# Editing a nanobody against a death-on-curing family toxin

The surface this nanobody covered was mostly helical: an early helix, a second helical stretch much later in the chain, and the loops beside them. It offered aliphatic side chains mixed with amides and acids. The target was a death-on-curing family toxin of a type II toxin-antitoxin system, from a Verrucomicrobiota bacterium. All structures and binding outcomes here were predicted in silico, not measured.

Target sequence: MSESPFLYLTVEQIQALHAIAIEEFGGRPGLMDASNLQMAARVPYDVWLLDGGDIWEQAAAYAYSITHHPPYHDGNKRTALACALAFLDINGCDQHNFDEGNLFEAIGWLAKHELSRRAFAQYLRDAYDGTRGTWGEDTPEG

Starting nanobody: EVQLVESGGGVVQPGGSLRLSCVASRIIFRYGIMAWYRQTPGNQRDWLATITSDGRTGYADSVKGRFTVSRDNAKNTVYLQMNSLRPEDTALYYCRDVIFKYWGQGTLVTVSS

Predicted structure:
């Protein structure tokens, strides 16, 4: 009966993000494992439902699932990042980070088990907070 | 090809209402996730609302209770109903597709004081 307050990506939307990643960065297209794709679409909801995970932990769950249980022949790391960022965006946390390259490097560490899912969630949160200003509350006169 | 087209902006008095429309191409409407943003000069675009393909919605705190996003699948159109408008709602309003990362051209809303 509980309904998540967050909006989630469908299988079709994850596949669209993968197609875009292949078009932009290259690699062999194609689904390697449909069960892994279905898992990636469901795990972020389970993180909220079972663990009380916040938006950052759910975004990290997309990336973790896709890198550790790859659905595709190629482009899994780019797709993992794209899904995490799209999830944040649809839930209102679309702050333009300085450099998606830094996040992609962290995806590499996540994929190699050199960064935990929780640490990646914190990395996403810190990157978002770093782009939010506390603009203008004490703006001086003139 | 043209992907998203906003319309419905204009000049209204404080307390008034407007309905914005965003017509999307068939592919964007089917696969995308549609969101509304607004922007004032010199600032980043601010997220307002999101609607998924199955009709679930989310809102920024600043517009909850005043703005409503909806969709009409027969017309490939997403709407933003804006009620109880305030001068600070004056902005250029964009629809966006999150999946394909496309932005419309924007439609101007002016709430005259």
């Amino acid at each position: 009966m509980s309904e998540s307050p967050f909006l989630y990506l469908t299988v079709e939307q994850i596949q669209a993000l993968h197609a875009i990643a292949i078009e932009e960065f290259g690699g062999r297209p194609g689904l390697m494992d449909a069960s892994n794709l279905q898992m990636a679409a469901r795990v972020p909801y389970d993180v909220w439902l079972l663990d009380g995970g916040d938006i950052w932990e759910q975004a990290a769950a997309y990336a973790y699932s896709i890198t550790h249980h790859p659905p595709y022949h190629d482009g899994n790391k780019r797709t993992a990042l794209a899904c995490a960022l799209a999830f944040l965006d649809i839930n209102g946390c679309d702050q333009h980070n300085f450099d998606e390259g830094n996040l992609f490097e962290a995806i590499g560490w996540l994929a190699k088990h050199e960064l935990s899912r929780r640490a990646f969630a914190q990395y996403l949160r810190d990157a978002y907070d770093g782009t939010r200003g506390t603009w203008g509350e004490d703006t001086p006169e003139g | 090809e043209v992907q998203l087209v906003e319309s419905g902006g204009g000049v209204v008095q404080p307390g008034g209402s407007l309905r914005l429309s965003c017509v999307a191409s068939r592919i964007i409407f089917r696969y995308g996730i549609m969101a509304w943003y607004r922007q004032t000069p010199g600032n980043q675009r601010d997220w307002l609302a999101t609607i998924t393909s199955d009709g679930r919605t989310g809102y920024a705190d600043s517009v909850k209770g005043r703005f409503t996003v909806s969709r009409d699948n027969a017309k490939n159109t997403v709407y933003l109903q804006m009620n109880s408008l305030r001068p600070e709602d004056t902005a250029l309003y964009y629809c966006r597709d999150v999946i394909f990362k496309y932005w419309g051209q924007g439609t101007l809303v002016t709430v005259s004081s």

Numbering runs sequentially along each chain, not by an antibody scheme. At the start, the binder's CDR3 laid Val98, Ile99 and Phe100 across the two helical stretches, while Arg96 paired with target Asp89. Binder Ile33, Thr50 and Thr52 together covered target Leu7, Gln13 and Ile90, and framework Tyr37 and Trp47 also took part. A script chose the edits, making each on the best design so far.

## Step 1: Proline in place of Ile99

With proline in place of Ile99 in CDR3, binding was predicted to weaken sharply. Isoleucine had rested against target Gln13 and Leu17, whereas the variant could not be placed reliably on the target. Proline offers less hydrophobic reach, removes the backbone NH and restricts the loop, any of which might have been responsible. The starting design was kept.

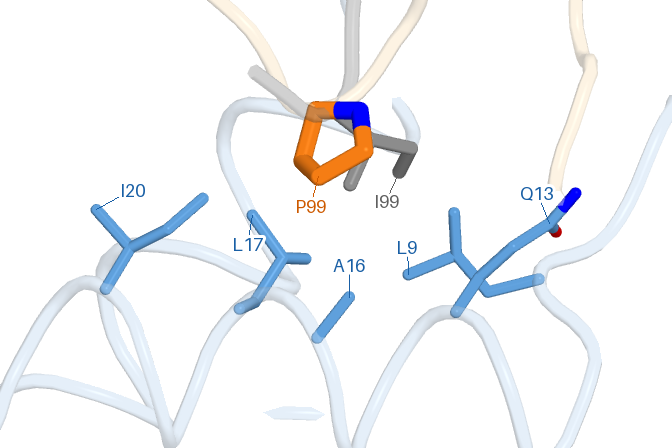
Proline (orange) in place of Ile99 (gray), laid onto the earlier design's pose, with target Leu9, Gln13, Ala16, Leu17 and Ile20 in blue. Only one of the repeated predictions is pictured each time, with dashes for its possible hydrogen bonds; the text counts only contacts that most of the models share.

## Step 2: Tryptophan in place of Val98

According to the prediction, the variant with tryptophan in place of Val98 bound far worse than the best design so far. This CDR3 valine had nestled against target Ala86, Asp89 and Ile90, and with tryptophan no trustworthy arrangement emerged. The indole was probably too big for the space, and the edit was dropped.

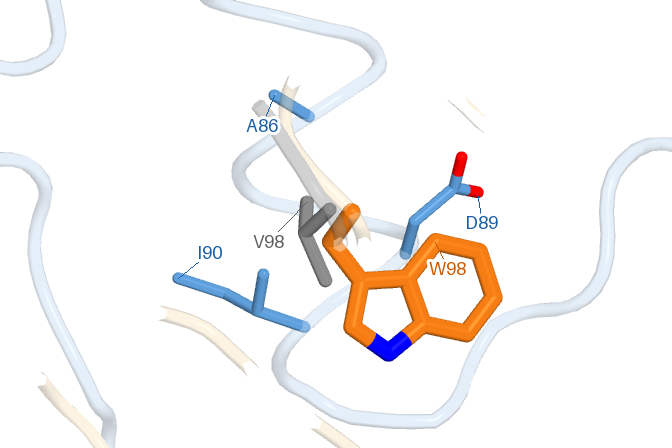
Tryptophan in place of Val98, with target Ala86, Asp89 and Ile90.

## Step 3: Aspartate in place of Ile99

With aspartate in place of Ile99, the modelled interaction was strongly disfavoured. Once again, giving up the isoleucine that lay on target Gln13 and Leu17 left no dependable pose. A carboxylate is costly to bury beside a leucine, and together with the proline result this suggested a need for substantial nonpolar bulk here. Ile99 stayed.

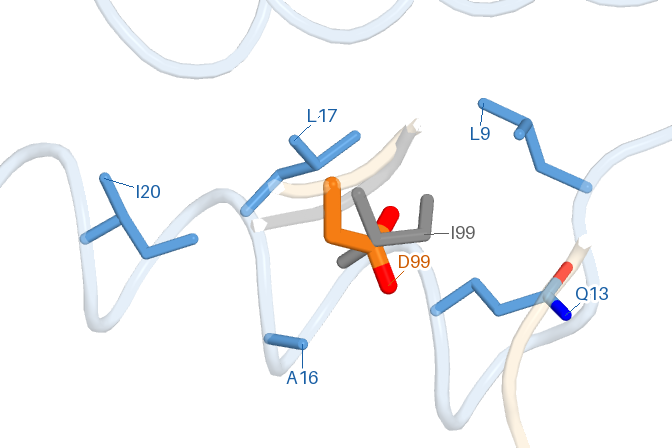
Aspartate in place of Ile99, laid onto the earlier design's pose, with target Leu9, Gln13, Ala16, Leu17 and Ile20.

## Step 4: Isoleucine in place of Tyr31

Next came isoleucine in place of Tyr31 in CDR1, and predicted affinity rose greatly. Tyrosine had only grazed target Gln13, whereas Ile31 made a backbone hydrogen bond to it. Elsewhere, binder Val98 gained a backbone hydrogen bond to target Gln95. An isoleucine side chain cannot form such bonds itself, so the compact residue may have helped by letting the loop settle more comfortably against the helix. This became the best design so far.

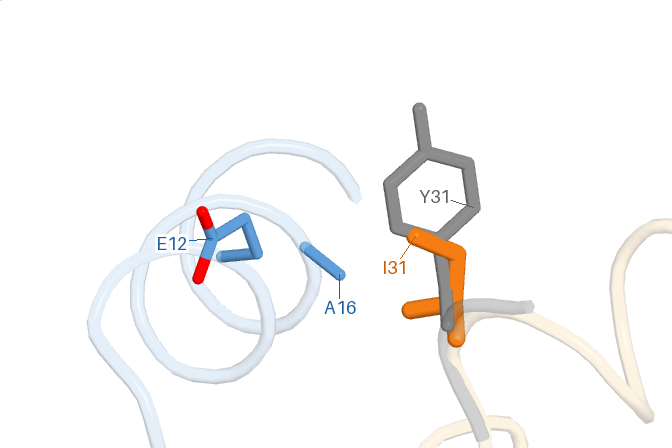
Isoleucine in place of Tyr31, with target Glu12 and Ala16.

## Step 5: Lysine in place of Gly58

Lysine in place of Gly58 in CDR2 made the nanobody bind better in the prediction. Glycine had scarcely reached target Leu7. Lysine lay along target Leu7 and Asn91 and hydrogen-bonded to the backbone of Pro5. Its methylenes and terminal amine seemed well matched to a site offering both packing surface and a backbone acceptor. Binder Arg56 lost its own packing against Leu7, but Lys58 was carried forward with Ile31.

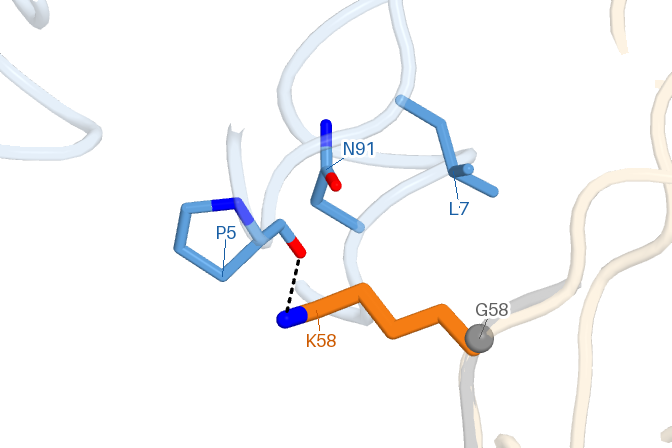
Lysine in place of Gly58, with target Pro5, Leu7 and Asn91.

## Step 6: Leucine in place of Arg56

Modelling leucine in place of Arg56 in CDR2 suggested essentially unchanged binding. By now the arginine merely brushed target Glu3, Leu7 and Tyr8, and leucine brushed only Leu7. The charge had apparently contributed little, and the hydrophobic replacement found no firm seat. The edit was not kept.

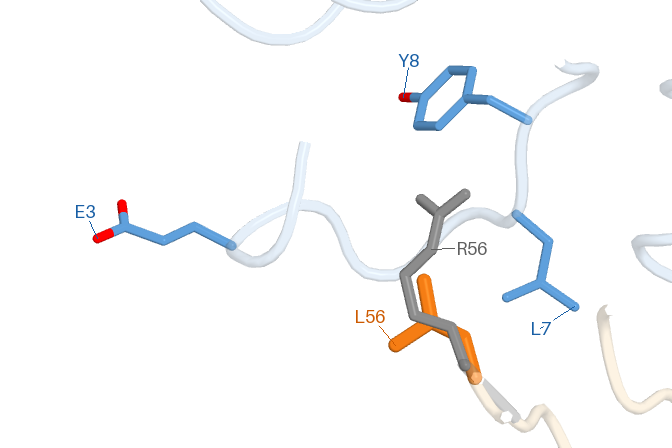
Leucine in place of Arg56, with target Glu3, Leu7 and Tyr8.

## Step 7: Glutamate in place of Asp54

When glutamate was put in place of Asp54 in CDR2, predicted binding stayed about the same. Aspartate had made no consistent contact, and the longer acid just reached target Thr10. An extra methylene on the same charge seemed to matter little at this margin, and Asp54 remained.

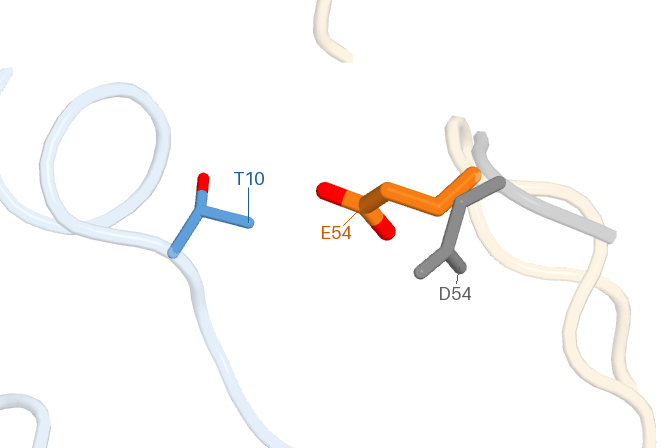
Glutamate in place of Asp54, with target Thr10.

## Step 8: Proline in place of Ser53

The variant with proline in place of Ser53 was predicted to bind much like the best design so far. Both residues made only glancing contact with target Gln13. This part of CDR2 apparently accommodated a small, rigid ring without profiting from it, so serine was retained.

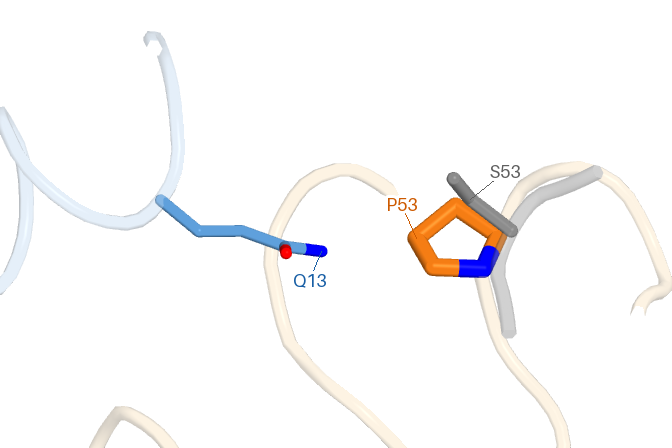
Proline in place of Ser53, with target Gln13.

## Step 9: Lysine in place of Arg30

With lysine in place of Arg30 in CDR1, the computed interaction was largely unaffected. Arginine had formed a salt bridge with target Glu12, while lysine held no lasting contact. Binder Ile31 also lost its packing against Glu12, and Arg56 gained a hydrogen bond to the backbone of target Ser4. Either the Glu12 contacts were worth little or the new bond offset them. Arg30 stayed.

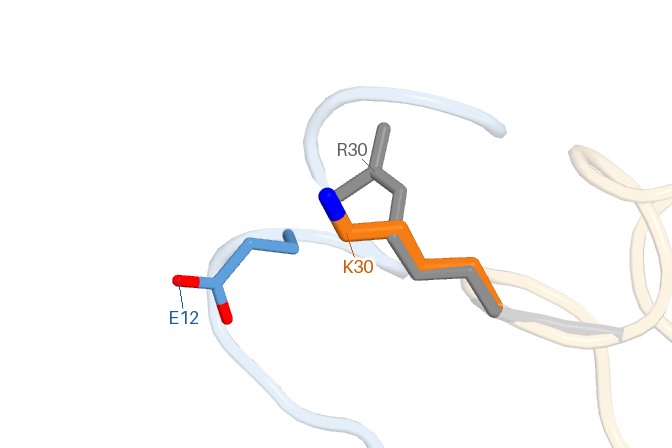
Lysine in place of Arg30, with target Glu12.

## Step 10: Phenylalanine in place of Arg56

Phenylalanine in place of Arg56 neither raised nor lowered the expected affinity appreciably. The ring traded arginine's faint contacts with target Glu3, Leu7 and Tyr8 for packing against Ser2. A small polar residue at a probably mobile chain end would offer an aromatic ring little, and the edit was set aside.

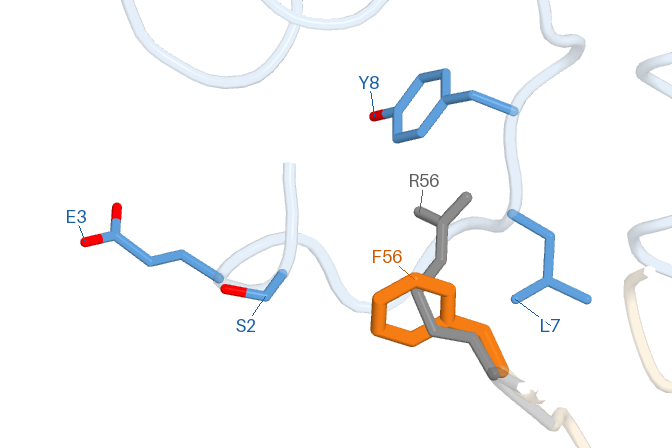
Phenylalanine in place of Arg56, with target Ser2, Glu3, Leu7 and Tyr8.

## Step 11: Serine in place of Lys101

Serine in place of Lys101 in CDR3 made no real difference to predicted binding. Lysine had skimmed target Gln95 and Glu100 without forming a salt bridge, and serine made no persistent contact. Mere proximity of opposite charges seemed to count for little. Lys101 was kept.

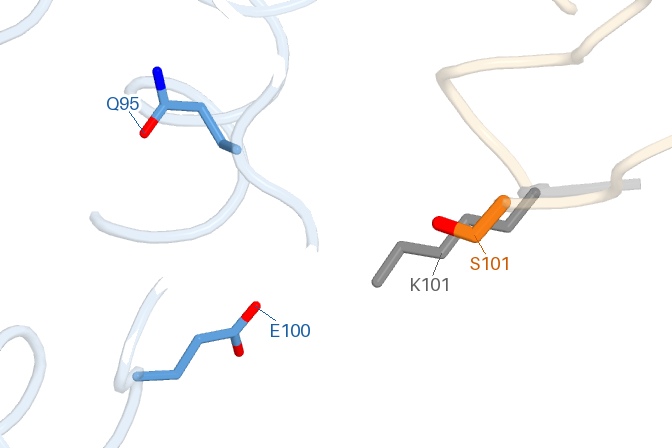
Serine in place of Lys101, with target Gln95 and Glu100.

## Step 12: Tyrosine in place of Ser53

The calculation for tyrosine in place of Ser53 pointed to poorer binding. Serine's light touch on target Gln13 disappeared, and tyrosine found no stable partner. Meanwhile binder Arg56 gained hydrogen bonds to the backbone of target Met1 and Ser4, plus packing against Leu7, so the contacts did not explain the loss. Since proline had been tolerated, the much larger ring may have disturbed CDR2. The edit was discarded.

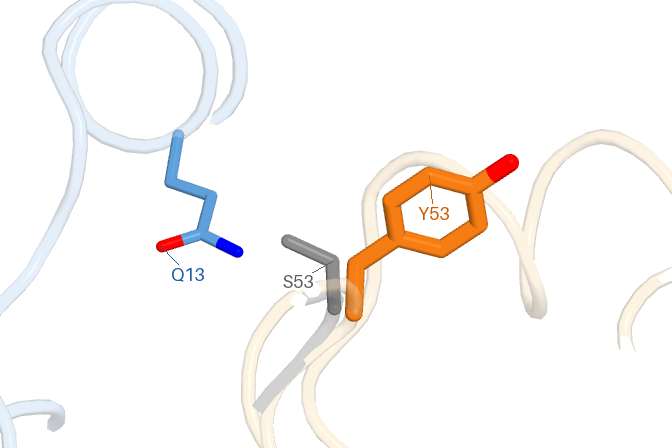
Tyrosine in place of Ser53, with target Gln13.

## Step 13: Glycine in place of Arg56

When glycine was put in place of Arg56, modelled binding held roughly steady. Of the marginal contacts with target Glu3, Leu7 and Tyr8, only that with Leu7 survived, and binder Gln44 picked up a hydrogen bond to target Asn97. Removing the side chain altogether reinforced the impression that it bore little load. The best design so far stood.

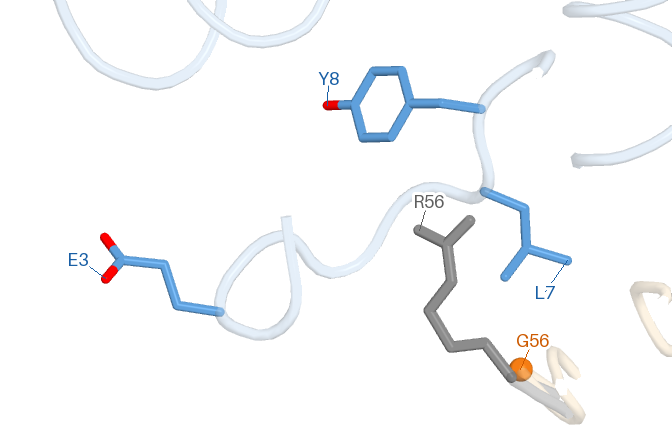
Glycine in place of Arg56, with target Glu3, Leu7 and Tyr8.

## Step 14: Asparagine in place of Arg56

With asparagine in place of Arg56, the predicted interaction was neither favoured nor disfavoured. Like leucine and glycine, it grazed target Leu7 and no longer reached Glu3 or Tyr8. The short amide found no hydrogen-bonding partner on the target, and it was not carried forward.

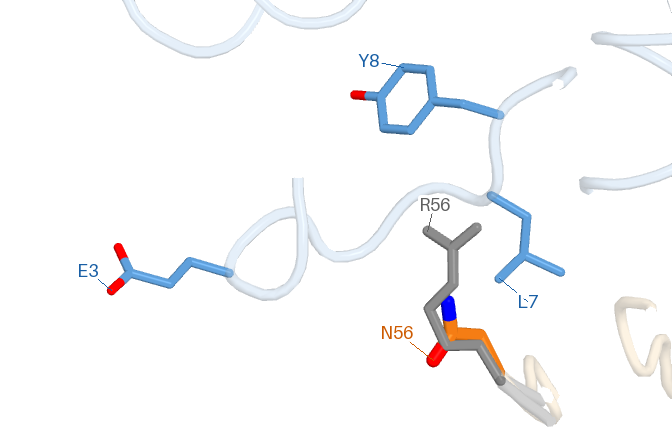
Asparagine in place of Arg56, with target Glu3, Leu7 and Tyr8.

## Step 15: Tyrosine in place of Ile31

Tyrosine in place of Ile31 restored the original residue, now alongside Lys58, and lowered the predicted affinity. Packing against target Glu12 was lost, as was the salt bridge from binder Arg30 to that residue. The backbone hydrogen bond to target Gln13 persisted, so it alone could not account for isoleucine's advantage.

Nor were the Glu12 contacts a sufficient explanation, since both had vanished in step 9 without evident cost. Isoleucine may simply have fitted the loop better, but the contacts left the cause open. Ile31 was retained.

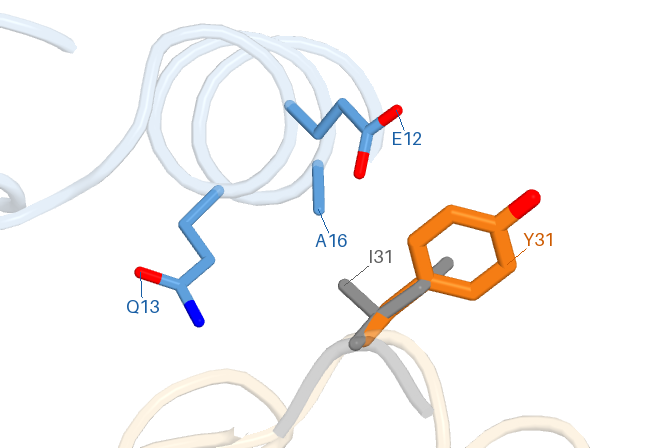
Tyrosine in place of Ile31, with target Glu12, Gln13 and Ala16.

## Step 16: Methionine in place of Thr57

Methionine in place of Thr57 in CDR2 left computed binding about where it was. Each residue had only a fleeting contact with target Leu7. Unlike at neighbouring position 58, added length brought no packing, perhaps because this side chain pointed away from the target. Thr57 stayed.

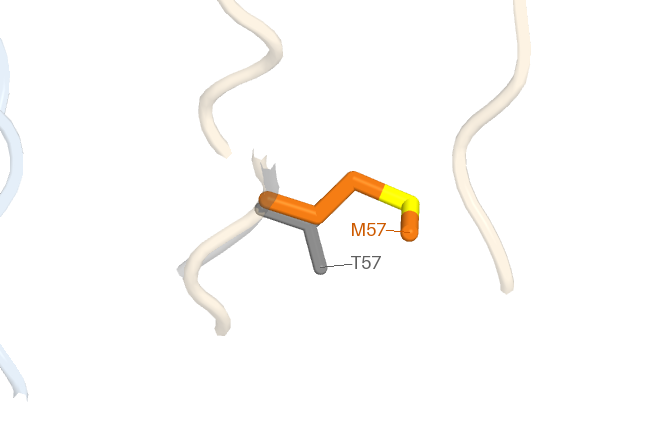
Methionine in place of Thr57, with no target residue close enough to be drawn.

## Step 17: Glutamate in place of Phe100

Modelling glutamate in place of Phe100 in CDR3 suggested weaker binding. Both side chains lay against target Ile20, so the difference was probably one of chemistry. A phenyl ring makes a good partner for an aliphatic side chain, whereas a carboxylate there gives up water without gaining a countercharge. Phe100 was kept.

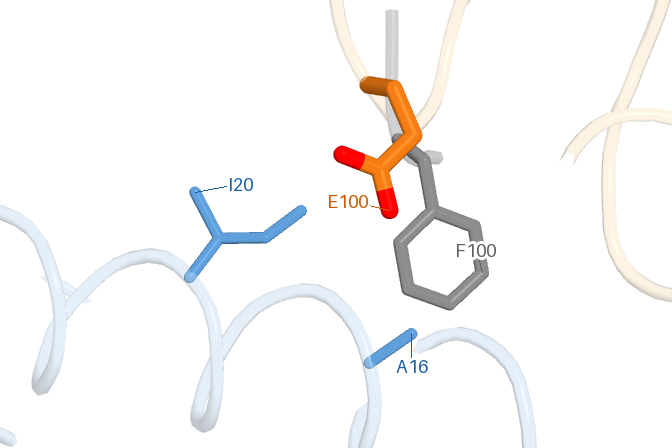
Glutamate in place of Phe100, with target Ala16 and Ile20.

## Step 18: Histidine in place of Arg30

With histidine in place of Arg30, binding was expected to remain much the same. The salt bridge to target Glu12 disappeared, and histidine made no regular contact of its own. As with lysine, this suggested that the ion pair was dispensable, as solvent-exposed ones often are. The edit was not adopted.

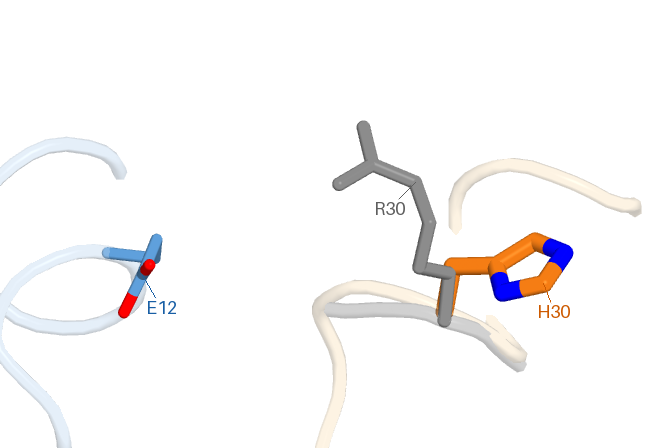
Histidine in place of Arg30, with target Glu12.

## The final design: isoleucine in place of Tyr31, lysine in place of Gly58

The best design overall carried these two edits. It was predicted to bind far better than the start, and its interface was modelled with confidence.

Final nanobody: EVQLVESGGGVVQPGGSLRLSCVASRIIFRIGIMAWYRQTPGNQRDWLATITSDGRTKYADSVKGRFTVSRDNAKNTVYLQMNSLRPEDTALYYCRDVIFKYWGQGTLVTVSS

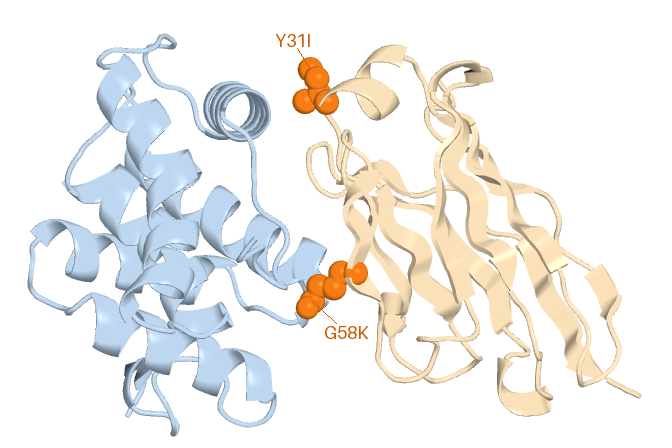
The whole final complex, with the target pale blue, the binder pale orange, and the binder's Ile31 and Lys58 side chains as orange spheres.

## What this target wanted from a binder

The predictions favoured a hydrophobic CDR3 of the proper size: compact Val98 against target Ala86, Asp89 and Ile90, aliphatic Ile99 against Gln13 and Leu17, and nonpolar Phe100 against Ile20. Around it, they preferred isoleucine to tyrosine at binder position 31. At position 58 they favoured lysine, long enough to lie on target Leu7 and Asn91 while donating a hydrogen bond to the Pro5 backbone.

Binder Tyr37 and Arg96 supplied polar partners for target Asp89, and binder Ile33, Trp47, Thr50, Thr52 and Trp103 added packing, though none of these was tested by an edit. The substitutions tried at binder positions 30, 54, 56, 57 and 101 made little predicted difference.

The predictions argued most strongly against tryptophan at binder position 98 and proline or aspartate at 99, and also against glutamate at 100 and tyrosine at 31 or 53. Overall, they favoured well-fitted packing on the helices and around target Leu7, and were largely indifferent to the charges removed at the rim.